# Reshaping a nanobody against a Xanthomonadales thioesterase

The target is a thioesterase domain-containing protein from Xanthomonadales, possibly a single domain of it: MTRVVFETVLEVRWRDLDAFNHVNNASYLGYIEEARVRWFKSLSHDWAGETAAPIMAAVAVNYRRPINWPETVRVELFAERIGGKSLTLGHRILAAGDEATLYCDGHTVLVWVDRGGQSVPLPENVRAACA

The starting binder is a 123-residue nanobody: QVQLQESGGGLVQAGGSLRLSCTASGRTFSDYDMGWFRQAPGKEREFVATVFVRVNVEDYADSVKGRFTISRDNAKNTVYLQMNSLKPEDTAVYYCAAFRAQVIGPGDFYAYWGQGTQVTVSS

Backbone model:
Amino acid sequence: MTRVVFETVLEVRWRDLDAFNHVNNASYLGYIEEARVRWFKSLSHDWAGETAAPIMAAVAVNYRRPINWPETVRVELFAERIGGKSLTLGHRILAAGDEATLYCDGHTVLVWVDRGGQSVPLPENVRAACA
Amino acid sequence: QVQLQESGGGLVQAGGSLRLSCTASGRTFSDYDMGWFRQAPGKEREFVATVFVRVNVEDYADSVKGRFTISRDNAKNTVYLQMNSLKPEDTAVYYCAAFRAQVIGPGDFYAYWGQGTQVTVSS
């Protein structure tokens, strides 16, 4: 079974909503991305200066129920598959106050590339955090 | 729907080679990342190799890197696993898998799996 490698809590912003008090579908990707960036920052004090960067090779986002404002969500990330140069990073978006309430699940496949666009091995700190 | 059929397994001496094939039928093959996984008796299924269609990148488990090569032939809806320098620890049932490269919406089906093909490497 998969292990949670990172979690964070995010407040839904008014600007995230559509006209019907539902978080816009695109904003779900934003929450997942924010969690992922916070995770990478937690692994390196100078993560922005890295010579290799992850790019999104694949994505699955399953909307389970609408998120309304006001709300606070918890985003969980977990390592589903670890390759030589790819990571399949699962996610769940839950109500922060009620872990039985699942808003979204899915995964993002990340492939690491250098500045020239060539695929490179997973950074050692990322690999270690997923082991 | 994607239906997967593996072939090419068998018995081979250590140091030998095999080529596995997996043919996809039904839907468009180009929407799917294709991969190979294996399961030895008493062990969990493990990742072997994947080709990511949207970025055209191949990736491998460390245990097979340099010995195995994944490739695809879109005209035949077929993905291959060329296995060289085989070792007894490569003995397993090999499964082909197809994963949708992009799924956005109220769905929860991500993957199709083949029935598997046995590879046995004798010492």

The nanobody's CDR3 pairs backbone to backbone with the target strand running through V59, V61 and Y63. CDR2 covers the target's A57, V109, V111 and G83–K85 loop, while framework residues F37 and F47 rest against the target's R81. Numbering is sequential along each chain, not an antibody scheme.

Every structure and binding outcome here is computed, not measured. Each design is compared with the template, the best sequence so far.

## 1. G105A

The predicted affinity for G105A is severely compromised. In the template, CDR3's G105 makes backbone hydrogen bonds to the target's V61 and Y63. With alanine, no reliable pose emerges, suggesting that this turn needs glycine's small size or flexibility.

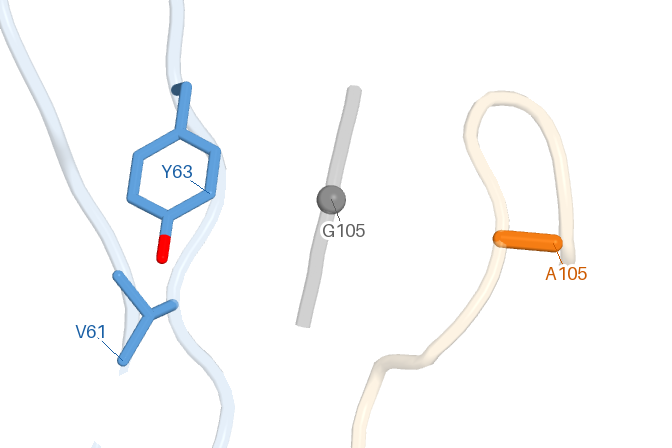
G105A overlaid on the template pose near target V61 and Y63, with the old residue gray, the new orange and the target blue. Here and below, any dashes link polar atoms that lie close in one sampled model; the text goes by what most predictions agree on, which may be fewer bonds.

## 2. Q102M and Y110H

In this binder, Q102M with Y110H boosts predicted binding, and both enter the template. Methionine lies against the target's V59 as glutamine did, perhaps suiting that hydrophobic neighbor better. H110 gives up tyrosine's contacts with the target's A60 and H107. Neither CDR3 substitution can be credited alone.

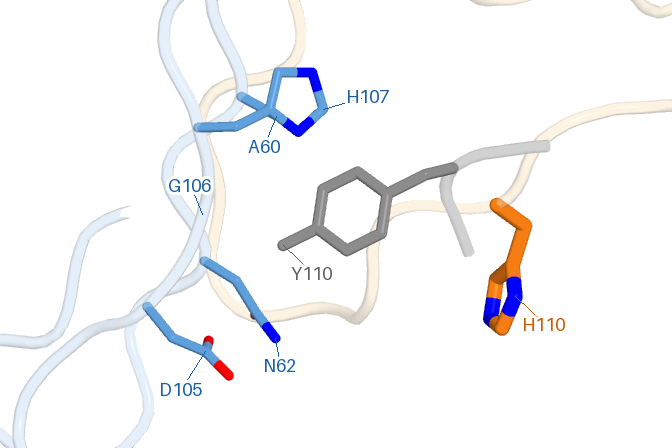
Y110H beside target A60, N62 and H107.

## 3. V57I and D108S

The way I see it, V57I with D108S is a predicted gain, and both carry forward. In CDR2, the larger isoleucine keeps valine's contacts with the target's V111 and S119. In CDR3, D108 no longer holds its starting salt bridge to the target's R64, whereas serine hydrogen-bonds to that arginine. Either change could be responsible.

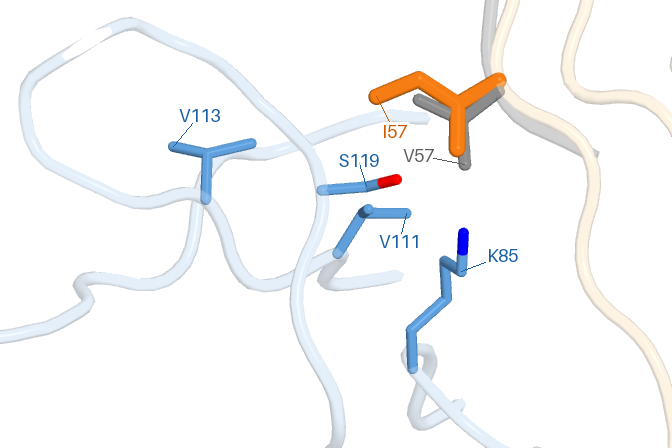
V57I among target K85, V111, V113 and S119.

## 4. A101Y and F109L

When A101Y and F109L are applied, contact with the target should weaken sharply. Y101 keeps the backbone bond to the target's V59 and adds packing against A58. But leucine loses F109's hold on the target's A60, H107 and N62, and the binder's S108 releases R64. New contacts from the binder's R54 and H110 apparently cannot compensate.

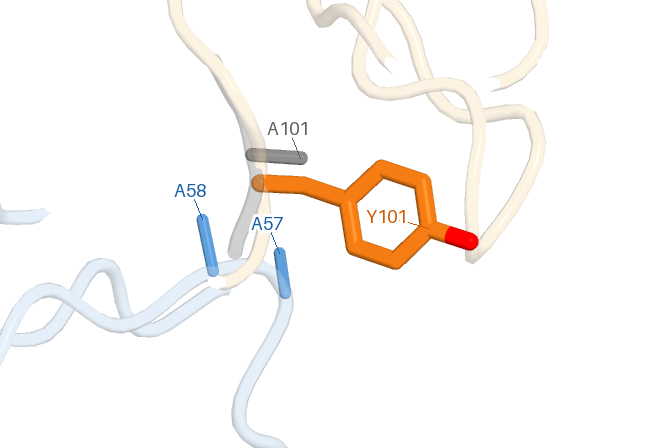
A101Y next to target A57 and A58.

## 5. I104E and G107I

Predicted affinity for I104E with G107I is badly compromised. The binder's I104 lies across the target's V59, V61 and Y63; glutamate reaches only Y63, and its charge probably suits this hydrophobic patch poorly. I107 loses glycine's faint touch on the target's N62. The S108 bond also goes, although binder D62 gains a salt bridge to target R127.

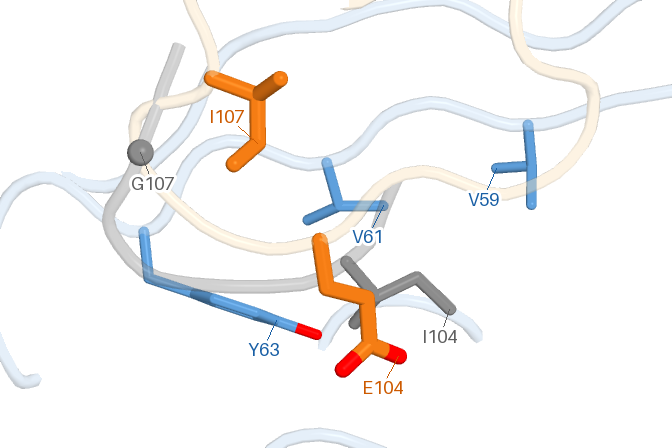
I104E and G107I, shown with target V59, V61 and Y63.

## 6. I57Y

In this binder, I57Y greatly reduces predicted binding. Isoleucine nestles against the target's V111 and S119, while tyrosine leaves the complex without a dependable pose. A site that accepts valine and isoleucine may lack room for the ring.

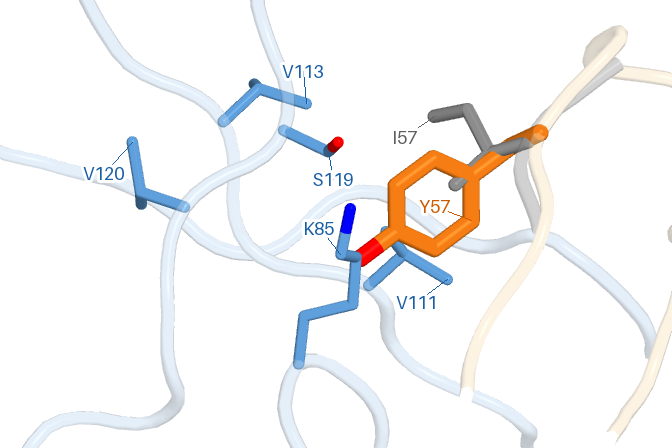
I57Y overlaid on the template pose near target K85, V111 and S119.

## 7. V103F

I read V103F as a predicted gain, and it joins the template. Like valine, phenylalanine bonds through its backbone to the target's V59 and V61 and sits against A60. The partners are unchanged, so they don't explain the gain; the ring may simply cover more surface around that small alanine.

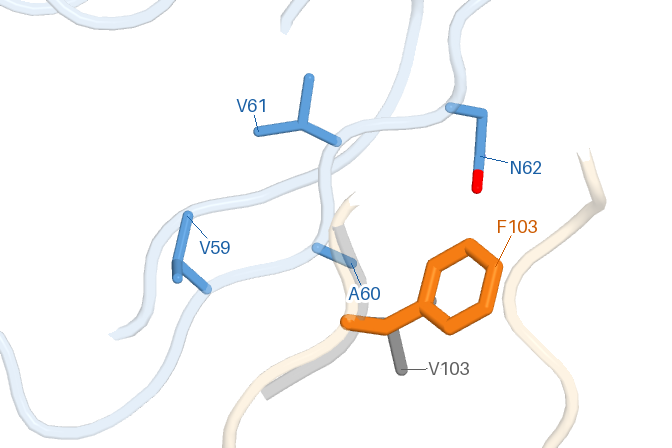
V103F along target V59, A60, V61 and N62.

## 8. R54Y and F103Y

With R54Y and F103Y applied, the modelled interaction weakens drastically, and no convincing pose remains. CDR2's R54 only grazes the target's A57, whereas F103 is central to the strand pairing. Burying tyrosine's hydroxyl near the target's A60 could be costly, but the two effects cannot be separated.

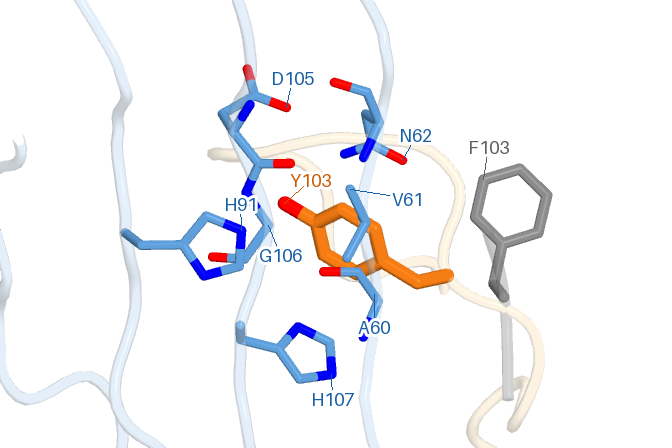
F103Y overlaid on the template pose near target A60, N62 and H107.

## 9. E58T and G105S

Predicted affinity for E58T with G105S falls steeply, with no trustworthy pose. The binder's E58 meets the target's K85 through its backbone, which threonine could in principle also do. Serine at 105 is the likelier culprit, since alanine alone already disrupts the predicted complex there.

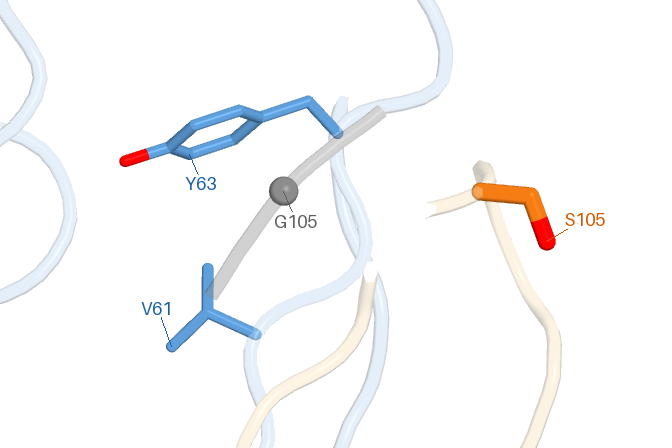
G105S overlaid on the template pose beside target V61 and Y63.

## 10. I57N and F103M

In this binder, I57N with F103M cuts predicted binding heavily, leaving the pose uncertain. Asparagine puts a polar amide where isoleucine meets the target's K85, V111 and S119. Methionine replaces the rigid ring over the target's A60 with a flexible chain. Both changes plausibly loosen the packing.

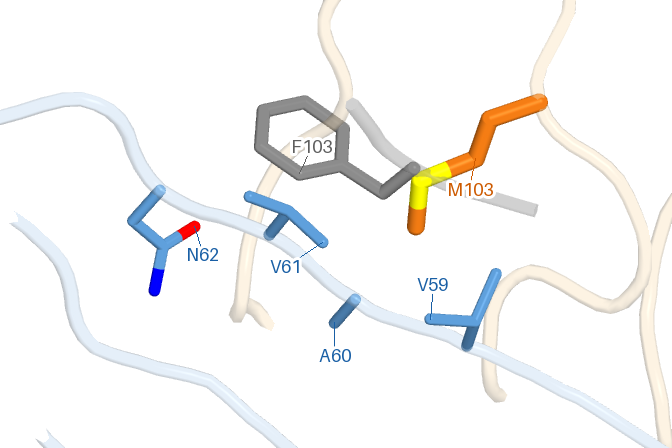
F103M overlaid on the template pose along target V59 to N62.

## 11. F109N

To my eye, F109N is a loss for predicted binding. Asparagine retains the backbone bond to the target's N62 and contact with A60, but no longer reaches H107. That points to a useful role for phenylalanine's ring against the histidine.

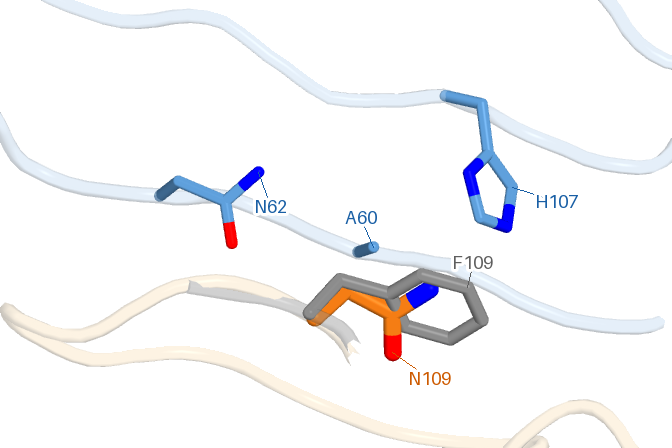
F109N near target A60, N62 and H107.

## 12. F52A and D59S

When F52A and D59S are applied, binding is expected to weaken greatly, and the model settles on no clear pose. The binder's F52 covers the target's A57, S86, V109 and V111. Its D59 hydrogen-bonds to the target backbone from G84 to S86, and to the S86 side chain. Shrinking both probably strips CDR2 of its main anchors.

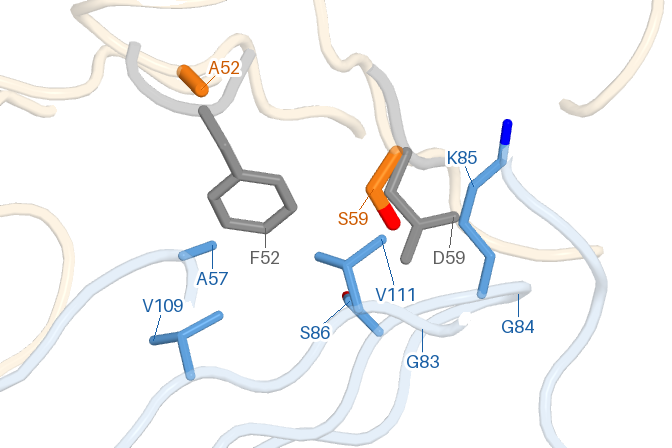
F52A and D59S overlaid on the template pose near target A57, G83–S86, V109 and V111.

## 13. R54N and F109L

Computed affinity for R54N with F109L is strongly compromised. N54 brushes the target's A57 much as arginine does. Leucine again loses the target's A60, H107 and N62, and S108 lets go of R64, though the binder's F99 gains contact with R81. The echo of design 4 casts suspicion on F109L.

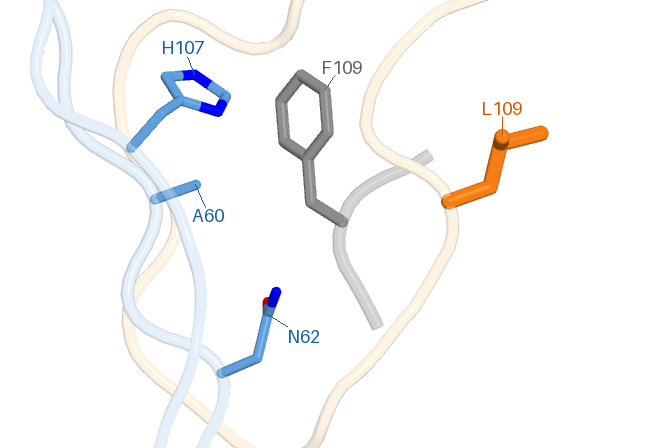
F109L near target A60, N62 and H107.

## 14. A101D

In this binder, A101D reduces predicted binding dramatically, and no firm pose survives. The binder's A101 pairs with the backbone of the target's V59. Tyrosine preserves that bond in design 4, so the problem may be burying a charge rather than adding bulk.

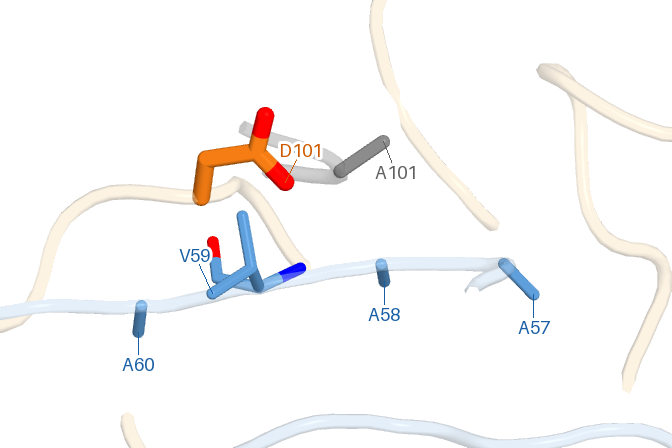
A101D overlaid on the template pose along target A57 to A60.

## 15. F99R and F103V

As I see it, F99R with F103V is a predicted loss. CDR3's F99 only skims the target's R81; arginine reaches H107 but brings a like charge close to R81. V103 keeps the strand pairing while undoing design 7's gain. Nearby, the binder's I104 slips off V61 and Y63 and S108 off R64, despite new contacts from G107 and F109.

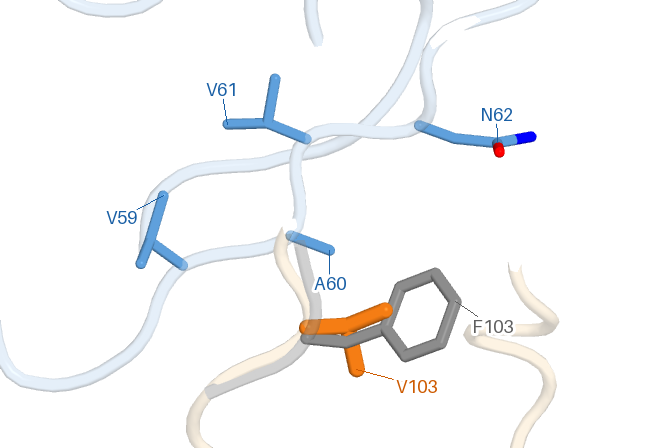
F103V along target V59 to N62.

## 16. E58L and P106K

With E58L and P106K applied, predicted binding weakens severely, and the pose becomes unreliable. The binder's E58 offers a backbone bond to the target's K85, and P106 lightly touches Y63. These contacts explain little, though losing proline might loosen the CDR3 turn.

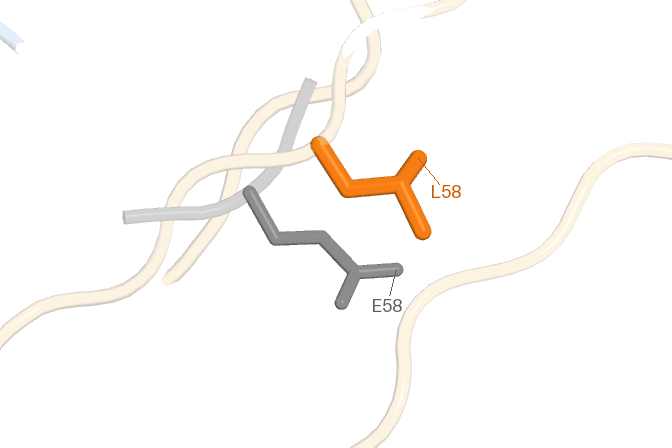
E58L, with no target residue close enough to be drawn.

## 17. F99L and F103V

Predicted affinity for F99L with F103V is heavily compromised. Leucine trades a glancing contact with the target's R81 for one with H107. V103 keeps its backbone bonds and contact with the target's A60, but S108 loses R64. The contacts don't explain why this fares worse than design 15.

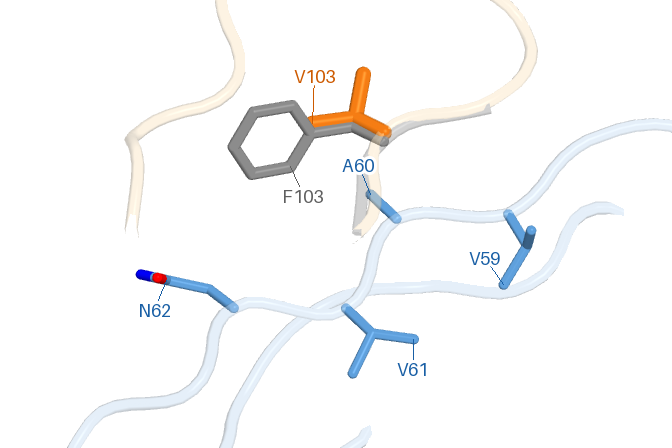
F103V beside target V59, A60, V61 and N62.

## What this target wants

The best overall is design 7, which carries V57I, Q102M, V103F, D108S and Y110H: QVQLQESGGGLVQAGGSLRLSCTASGRTFSDYDMGWFRQAPGKEREFVATVFVRVNIEDYADSVKGRFTISRDNAKNTVYLQMNSLKPEDTAVYYCAAFRAMFIGPGSFHAYWGQGTQVTVSS

It has a confidently modelled interface and is predicted to bind far better than the start.

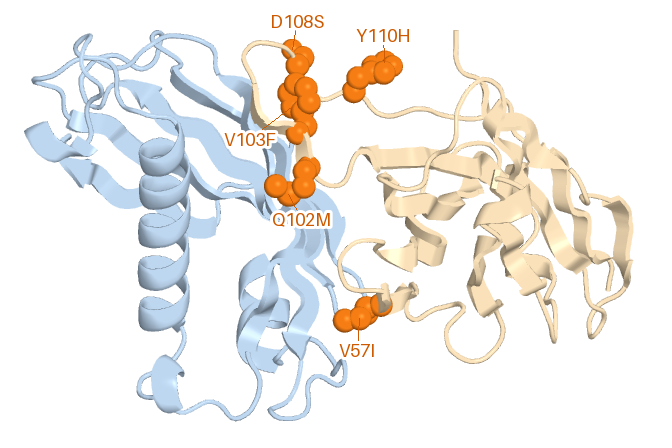
The final complex, with the target pale blue, the binder pale orange and the changed side chains as orange spheres.

The predictions favor a CDR3 that pairs with the target's V59–Y63 strand through binder positions 101, 103 and 105. They favor alanine at 101, glycine at 105, and hydrophobic side chains between, especially phenylalanine at 103. Beyond the turn, they favor serine at 108 for the target's R64 and phenylalanine at 109 against its A60 and H107.

In CDR2, they favor keeping F52 and a branched aliphatic residue at 57 over the target's V111, with D59 gripping the G83–K85 loop. Several of these preferences rest on paired substitutions and remain tentative.

The predictions argue against enlarging the binder's G105, putting acids at 101 or 104, placing tyrosine at 57, or giving up the rings at 103 and 109.